# Shaping a nanobody against a DUF3081 protein

The starting design is a nanobody that sits across a helix and the neighbouring strands and loops of its target, a DUF3081 domain-containing protein from Pseudoteredinibacter. All structures and outcomes here come from computation, not measurement.

Target sequence: MSSPQDRRRILLAAGLIQAHGHQQDGVYHLDQVQLDKGPDGYQICLHYNGVNLNLGFHHTLNSDAANRRELEAFYDRLDRIIKNYS

Starting nanobody: DVQLVESGGGLVQAGGSLRLSCAASGFTSSGSIDYWGRQAPGKGREWVSGIMGIGLFTAYASSVKGRFTISRDNAKNTLYLQMNNLKPEDTALYYCVKIVFYPDAATGRDYEYTYWGQGTQVTVSS

The two are predicted to dock like this:
Amino acid sequence: MSSPQDRRRILLAAGLIQAHGHQQDGVYHLDQVQLDKGPDGYQICLHYNGVNLNLGFHHTLNSDAANRRELEAFYDRLDRIIKNYS
Amino acid sequence: DVQLVESGGGLVQAGGSLRLSCAASGFTSSGSIDYWGRQAPGKGREWVSGIMGIGLFTAYASSVKGRFTISRDNAKNTLYLQMNNLKPEDTALYYCVKIVFYPDAATGRDYEYTYWGQGTQVTVSS
């Protein structure tokens, strides 16, 4: 179960990556983070350093991070994007 | 506090169009996940369409895809649902939902609140 903080970070960072990133082949790139839609277009899909974070409309957030440290590193990167581009 | 007020419902013949509005007040500028749901008489709630991010991420239930369009005017804090080619099976109470994320600098913990509108009736006659 994701925290409200995690969902907010993803929403804010995704917006900034859309606004400031470079789009190539339907994928937005900013500061080593890639933003894409899921296969059916219904999810925010972020990729950083081999880890995926996926936020869906059905109150779902999932990740393939191997451990807490990988997930925390991902969120730290999102926090830096929020700080740098706000 | 966020208040959600839907409008734009009514009686329309099959094949017709309606535009629903959901005006939000008290909304902060933090990210939100917005959606429309509907509930037909004697049926459960059905998710219809959602929008998140700065408006790039939209999704639709298969039953309405190609006929309904969700949009949001961020300056007016208003969510819209354009409904075209309406069918009798679209008859329902349509309601908006806003999931709002609030920062809490004092504790470092963010809040998530889900706000519900009262709904607006859409009736599609054959």

Numbering is sequential along each chain, not by antibody convention, and residues are the binder's unless marked as the target's. CDR3 lies against the helix bearing target Arg7, Arg8 and Leu11. CDR2 covers the strands around target Ile44, while framework Trp47 meets target Phe57 and His58. Each design modifies the working design, the best so far.

## Design 1: Gly31→Pro + Pro103→Arg

Q: Gly31 in CDR1 grazes target Leu11 and Leu12, and Pro103 in CDR3 rests on target Arg8. What do proline and arginine do here?

A: Predicted affinity increases greatly, and this becomes the working design. Pro31 packs against both leucines, and the Phe101 backbone gains a hydrogen bond to target Arg8. These gains may outweigh placing Arg103 near that like charge and losing Asp110's salt bridge to it.

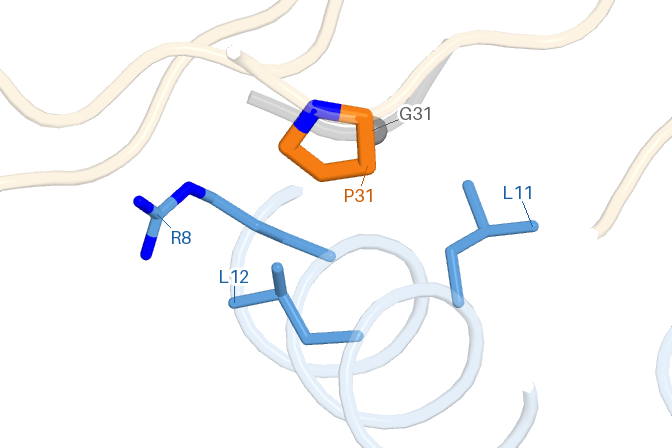
Gly31→Pro beside target Arg8, Leu11 and Leu12, with the old residue gray, the new orange and the target blue. The close-ups each come from a single predicted structure, whose polar contacts are dashed; only those that persist from model to model count as bonds in the text.

## Design 2: Pro31→Glu + Ile51→Phe

Q: Pro31 covers target Leu11 and Leu12, while Ile51 in CDR2 brushes target Phe57. How do an acid and a ring fare?

A: Predicted affinity is far lower. Glu31 forms a salt bridge with target Arg8 but leaves target Leu11, and Phe101's backbone hydrogen bond disappears. Charge may be a poor substitute for nonpolar packing here, though Phe51 could also contribute.

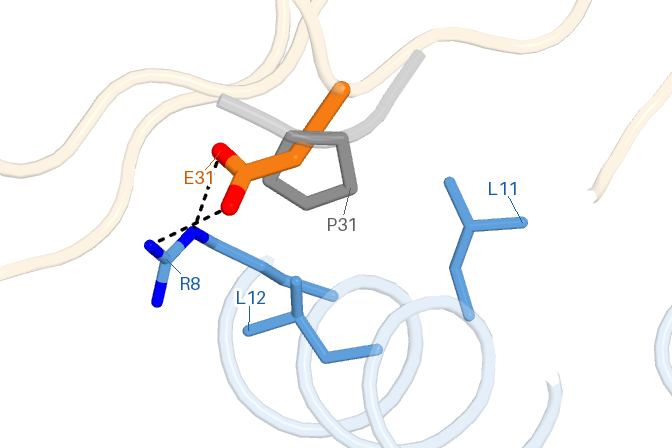
Pro31→Glu beside target Arg8, Leu11 and Leu12.

## Design 3: Ser32→Tyr + Phe57→Gly

Q: Ser32 in CDR1 has no lasting contact, whereas Phe57 in CDR2 lies against target Leu35, Lys37, Gln43 and Ile44. What follows from replacing both?

A: The design is predicted to bind more weakly. Tyr32 finds no partner and Gly57 hardly reaches the target. A new hydrogen bond from the Gly55 backbone to target Gln18 apparently cannot repay the lost ring.

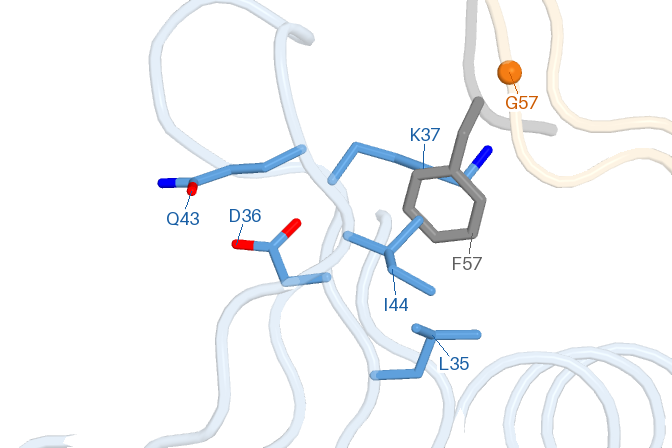
Phe57→Gly beside target Leu35, Lys37, Gln43 and Ile44.

## Design 4: Asp34→Trp + Met52→Ser

Q: Asp34 in CDR1 skims target Phe57, and Met52 in CDR2 nestles among target Leu11, Gln43, Ile44, Gly56 and Phe57. What if the first grows and the second shrinks?

A: Predicted affinity decreases sharply, and no reliable pose emerges. Serine may leave a greasy hollow unfilled, or tryptophan may crowd its neighbours.

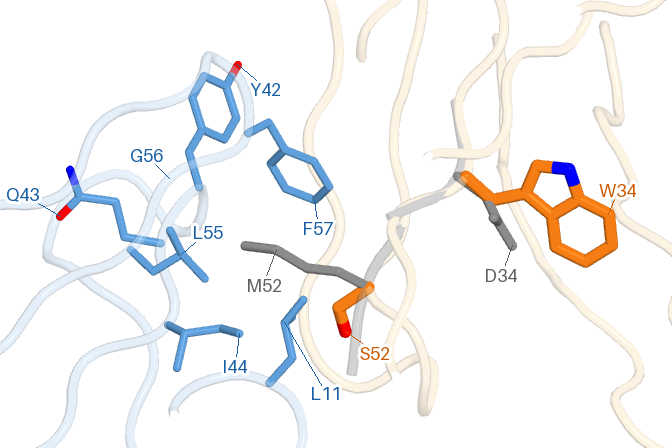
Asp34→Trp + Met52→Ser laid onto the earlier pose, near target Leu11, Ile44 and Phe57.

## Design 5: Ile51→Phe + Phe57→Tyr

Q: Ile51 grazes target Phe57, and the binder's Phe57 lies over target Leu35 and Ile44. What do extra bulk and a hydroxyl bring?

A: The pair is expected to hurt greatly. With no trustworthy pose, contacts cannot show which replacement is responsible.

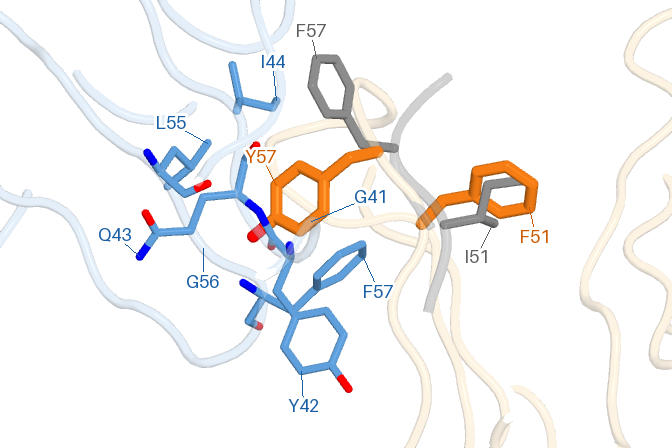
Ile51→Phe + Phe57→Tyr laid onto the earlier pose, near target Gln43, Ile44 and Phe57.

## Design 6: Ile51→Phe + Phe57→Asp

Q: Ile51 sits at the interface's edge, and Phe57 leans on target Lys37, among others. What happens when Phe51 accompanies an acid at 57?

A: Binding is predicted to be much weaker. Asp57 makes a salt bridge with target Lys37 but drops the ring's other contacts, while Pro31 and Met52 lose target Leu11. One charge pair probably cannot replace that packing.

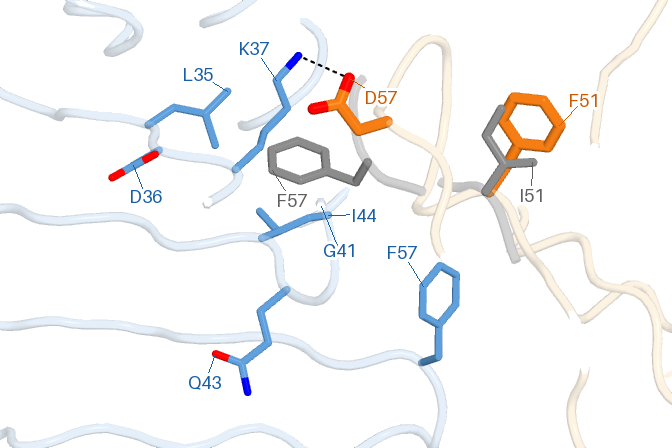
Ile51→Phe + Phe57→Asp near target Leu35, Lys37, Ile44 and Phe57.

## Design 7: Gly53→Phe + Phe57→Glu

Q: Gly53 in CDR2 just reaches target Leu11, and Phe57 spans target Leu35 and Ile44. How do a new ring and a longer acid compare?

A: This design is far inferior by the score. Glu57 keeps target Lys37, Gln43 and Ile44 but not target Leu35, and Phe53 adds little contact. Burying a charge on this partly nonpolar patch may be costly.

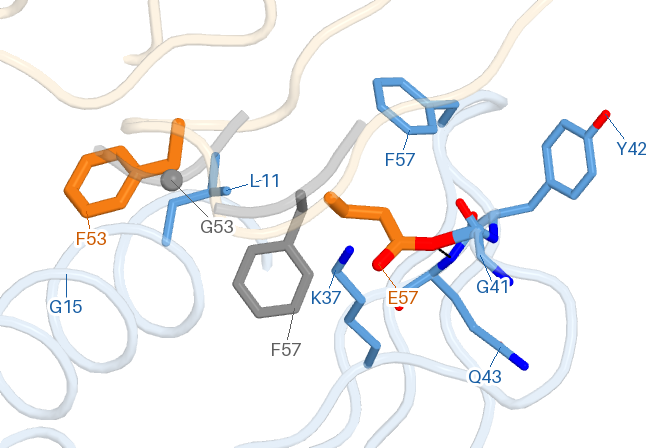
Gly53→Phe + Phe57→Glu near target Leu11, Lys37 and Gln43.

## Design 8: Pro31→Val + Leu56→Gly

Q: Pro31 meets target Leu11 and Leu12, and Leu56 in CDR2 meets target Gln18 and Tyr28. What do valine and glycine change?

A: Predicted affinity is about the same, so the working design stays. Val31 holds both leucines, suggesting another compact nonpolar residue can serve. Leu56's packing goes, perhaps offset by a new Thr58 backbone hydrogen bond to target Lys37.

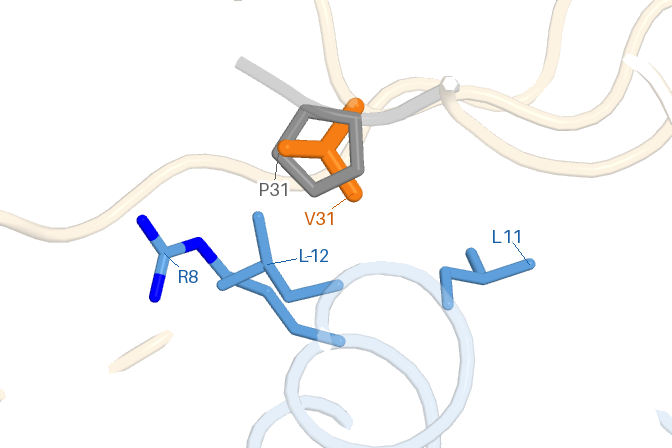
Pro31→Val beside target Arg8, Leu11 and Leu12.

## Design 9: Ser30→Asp + Ile54→Pro

Q: Ser30 in CDR1 has no steady partner, and Ile54 in CDR2 rests on target Gln18. What comes of aspartate and proline?

A: The design is predicted to bind more tightly, and both replacements carry forward. Asp30 forms a salt bridge with target Arg8, Pro54 fits against target Gly15 and Gln18, and framework Lys65 hydrogen-bonds to target Tyr42. Charge pairing and a stiffer loop may both contribute.

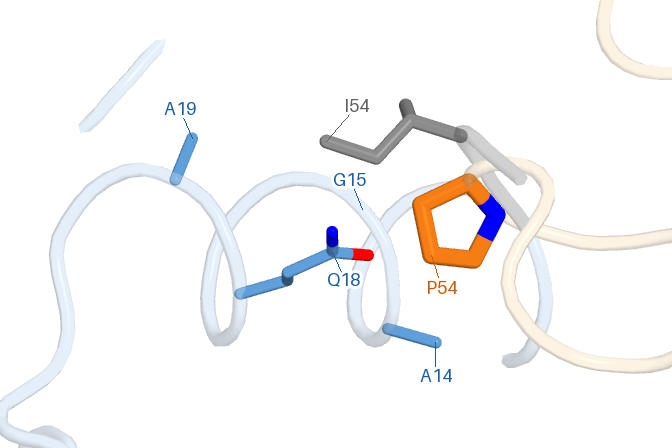
Ile54→Pro beside target Gly15 and Gln18.

## Design 10: Met52→Ala + Thr58→Lys

Q: Met52 reaches target Leu11, Ile44, Leu55, Gly56 and Phe57, while Thr58 in CDR2 skims the loop around target Tyr42. How do alanine and lysine fare?

A: Predicted affinity decreases steeply. Ala52 retains only target Phe57, and Lys58 stays marginal. As with serine, a short side chain at 52 probably leaves the hollow empty.

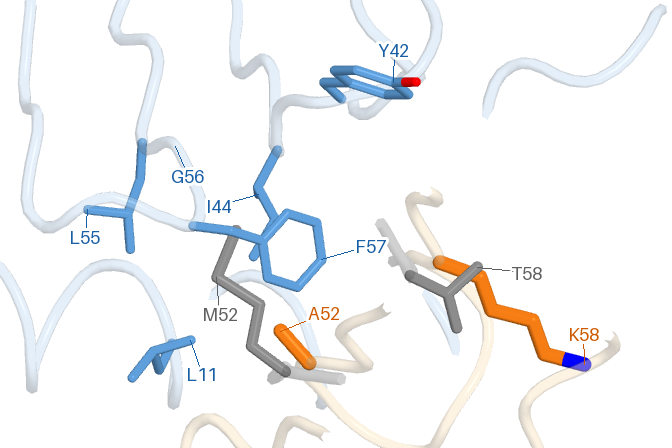
Met52→Ala + Thr58→Lys near target Leu11, Ile44, Leu55 and Phe57.

## Design 11: Ala59→Ile + Asp110→Tyr

Q: Ala59 in CDR2 touches target Tyr42 and Phe57, and Asp110 in CDR3 touches target Pro4 and Gln5. What do larger residues do?

A: Predicted affinity is much lower. Tyr110 gains a hydrogen bond to target Arg8, but Phe101 loses its own. Ile59 leaves target Tyr42 and Trp47 leaves target Phe57, suggesting that added bulk disturbs the fit.

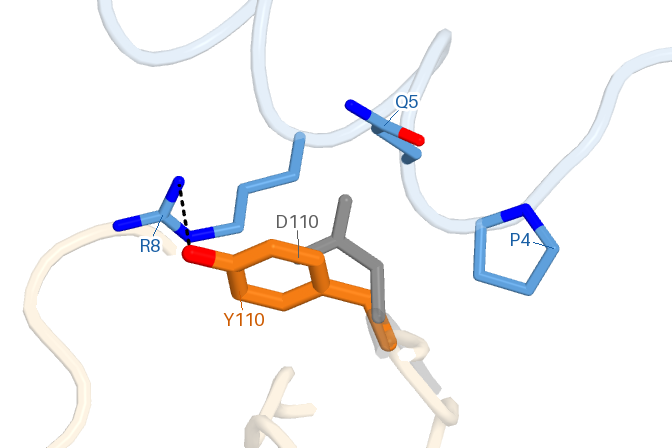
Asp110→Tyr beside target Pro4, Gln5 and Arg8.

## Design 12: Pro31→Val + Leu56→Gly

Q: Pro31 now contacts target Arg8, Leu11 and Leu12, and Leu56 contacts target Gln18, Tyr28 and Lys37. How does this pair behave alongside Asp30 and Pro54?

A: Predicted affinity again hardly moves, and neither replacement is kept. Val31 preserves proline's contacts, while Gly56 and Pro54 lose their hold. New packing on target Tyr42, His58 and His59 may compensate.

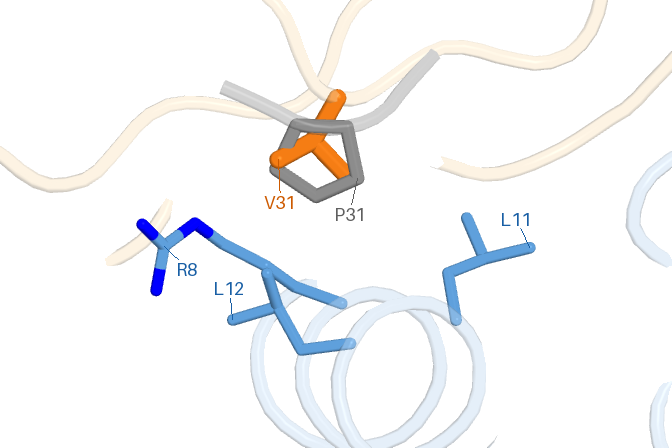
Pro31→Val beside target Arg8, Leu11 and Leu12.

## Design 13: Asp30→Phe + Ala59→Asn

Q: Asp30 pairs with target Arg8, and Ala59 sits against target Tyr42 and Phe57. What if the first turns aromatic and the second polar?

A: These replacements are expected to hurt. Asn59 keeps both neighbours, but Phe30 has no stable contact and Phe101's backbone hydrogen bond goes. A looser grip on target Arg8 is a plausible cause.

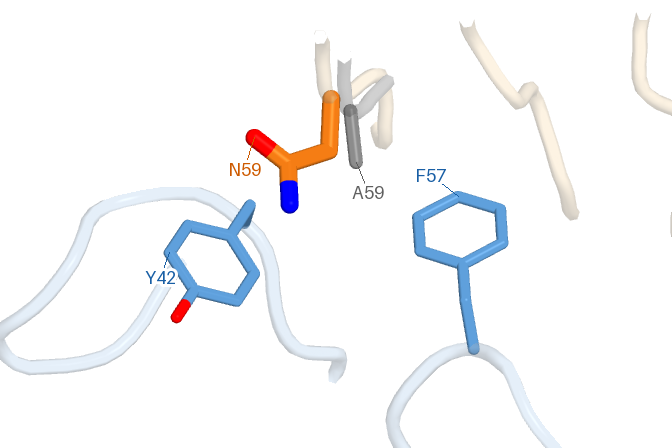
Ala59→Asn beside target Tyr42 and Phe57.

## Design 14: Ile99→Pro + Tyr102→Trp

Q: In CDR3, Ile99 brushes target His59 and Tyr102 brushes target Arg8. What is the effect of proline and tryptophan?

A: The design is predicted to bind far more weakly and cannot be placed with confidence. Such light contacts do not explain this, but proline may distort the base of the loop.

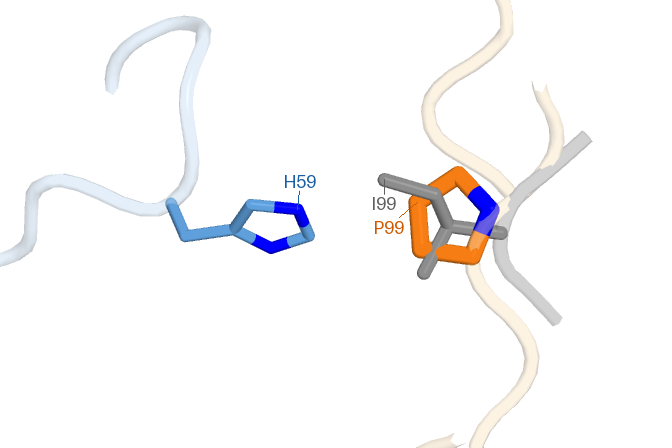
Ile99→Pro beside target His59.

## Design 15: Pro31→Tyr + Phe101→Gln

Q: Pro31 lies on target Arg8, Leu11 and Leu12, and Phe101 in CDR3 on target Arg7, Arg8 and Leu11. How do tyrosine and glutamine compare?

A: Predicted affinity decreases greatly. Tyr31 keeps the leucines, but Gln101 touches only target Arg8, without the backbone hydrogen bond, and Met52 loses target Leu11. Removing the ring at 101 probably uncovers part of the helix.

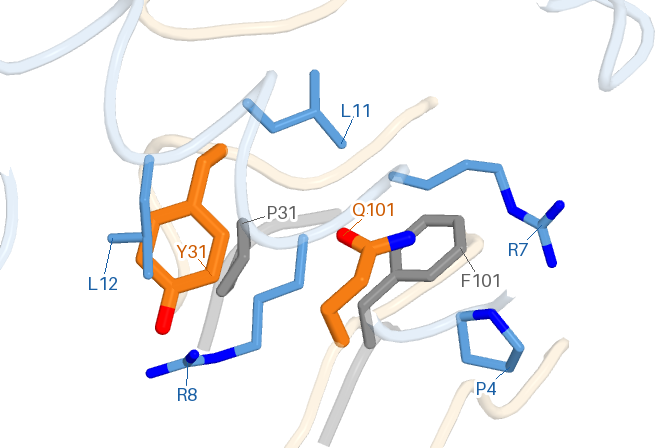
Pro31→Tyr + Phe101→Gln near target Arg7, Arg8, Leu11 and Leu12.

## Design 16: Phe101→Tyr + Tyr111→Ser

Q: Phe101 covers target Arg7, Arg8 and Leu11, while Tyr111 in CDR3 grazes target Pro4. What follows from adding a hydroxyl and removing a ring?

A: Predicted affinity is higher, making this the working design. Tyr101 keeps phenylalanine's contacts and, along with Glu112, now packs against target Pro4. Ser111 remains peripheral, so fuller coverage of the helix is the likely reason.

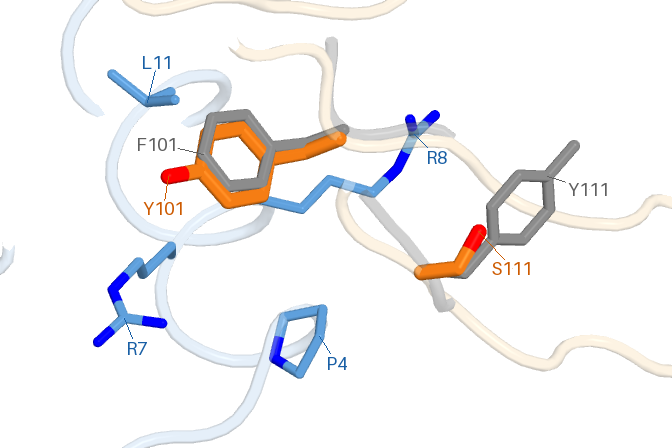
Phe101→Tyr + Tyr111→Ser near target Pro4, Arg7, Arg8 and Leu11.

## Design 17: Ala105→Pro + Ser111→Tyr

Q: Ala105 in CDR3 makes no lasting contact, and Ser111 skims target Pro4. What do proline and a restored tyrosine change?

A: Predicted affinity is essentially unchanged, and the working design stands. Neither residue gains contacts, though Asp110 regains its salt bridge with target Arg8. This hints that Tyr101 mattered more than Ser111, although Pro105 clouds the comparison.

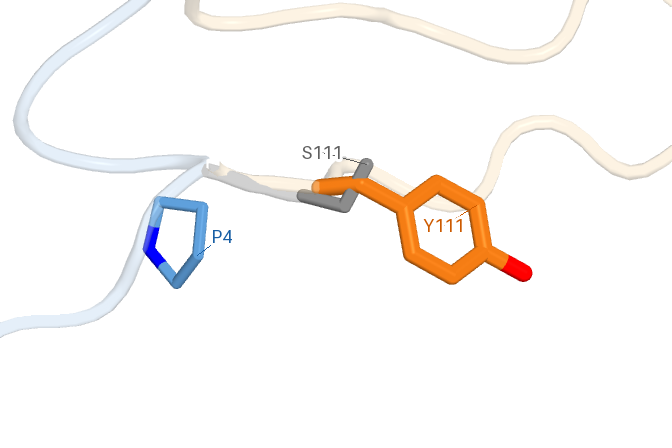
Ser111→Tyr beside target Pro4.

## What this target wants

Design 16 is the best overall, with a confidently modelled interface and far higher predicted affinity than the start. It carries Ser30→Asp + Gly31→Pro + Ile54→Pro + Phe101→Tyr + Pro103→Arg + Tyr111→Ser.

Final sequence: DVQLVESGGGLVQAGGSLRLSCAASGFTSDPSIDYWGRQAPGKGREWVSGIMGPGLFTAYASSVKGRFTISRDNAKNTLYLQMNNLKPEDTALYYCVKIVYYRDAATGRDSEYTYWGQGTQVTVSS

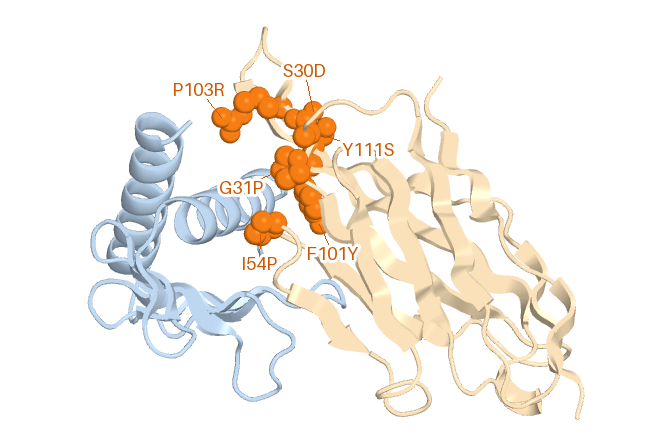
The final complex, with the target pale blue, the binder pale orange and side chains that differ from the start as orange spheres.

Replacements always came in pairs, so single-position preferences are inferences. The predictions favor a nonpolar core: long Met52 among target Leu11, Ile44 and Leu55, the binder's Phe57 over the strands, and Trp47 and small Ala59 against target Phe57. Along the helix they favor an aromatic residue at 101, proline or valine at 31, proline at 54, and acids at 30 and 112 facing target Arg8 and Arg7, respectively. Positions 56, 105 and 111 appear more tolerant.

They disfavor shortening 52, replacing Phe57, enlarging 59, and putting glutamate or tyrosine at 31. Phe51 and Pro99 are also suspect. Above all, they favor salt bridges that add to nonpolar packing over those that displace it.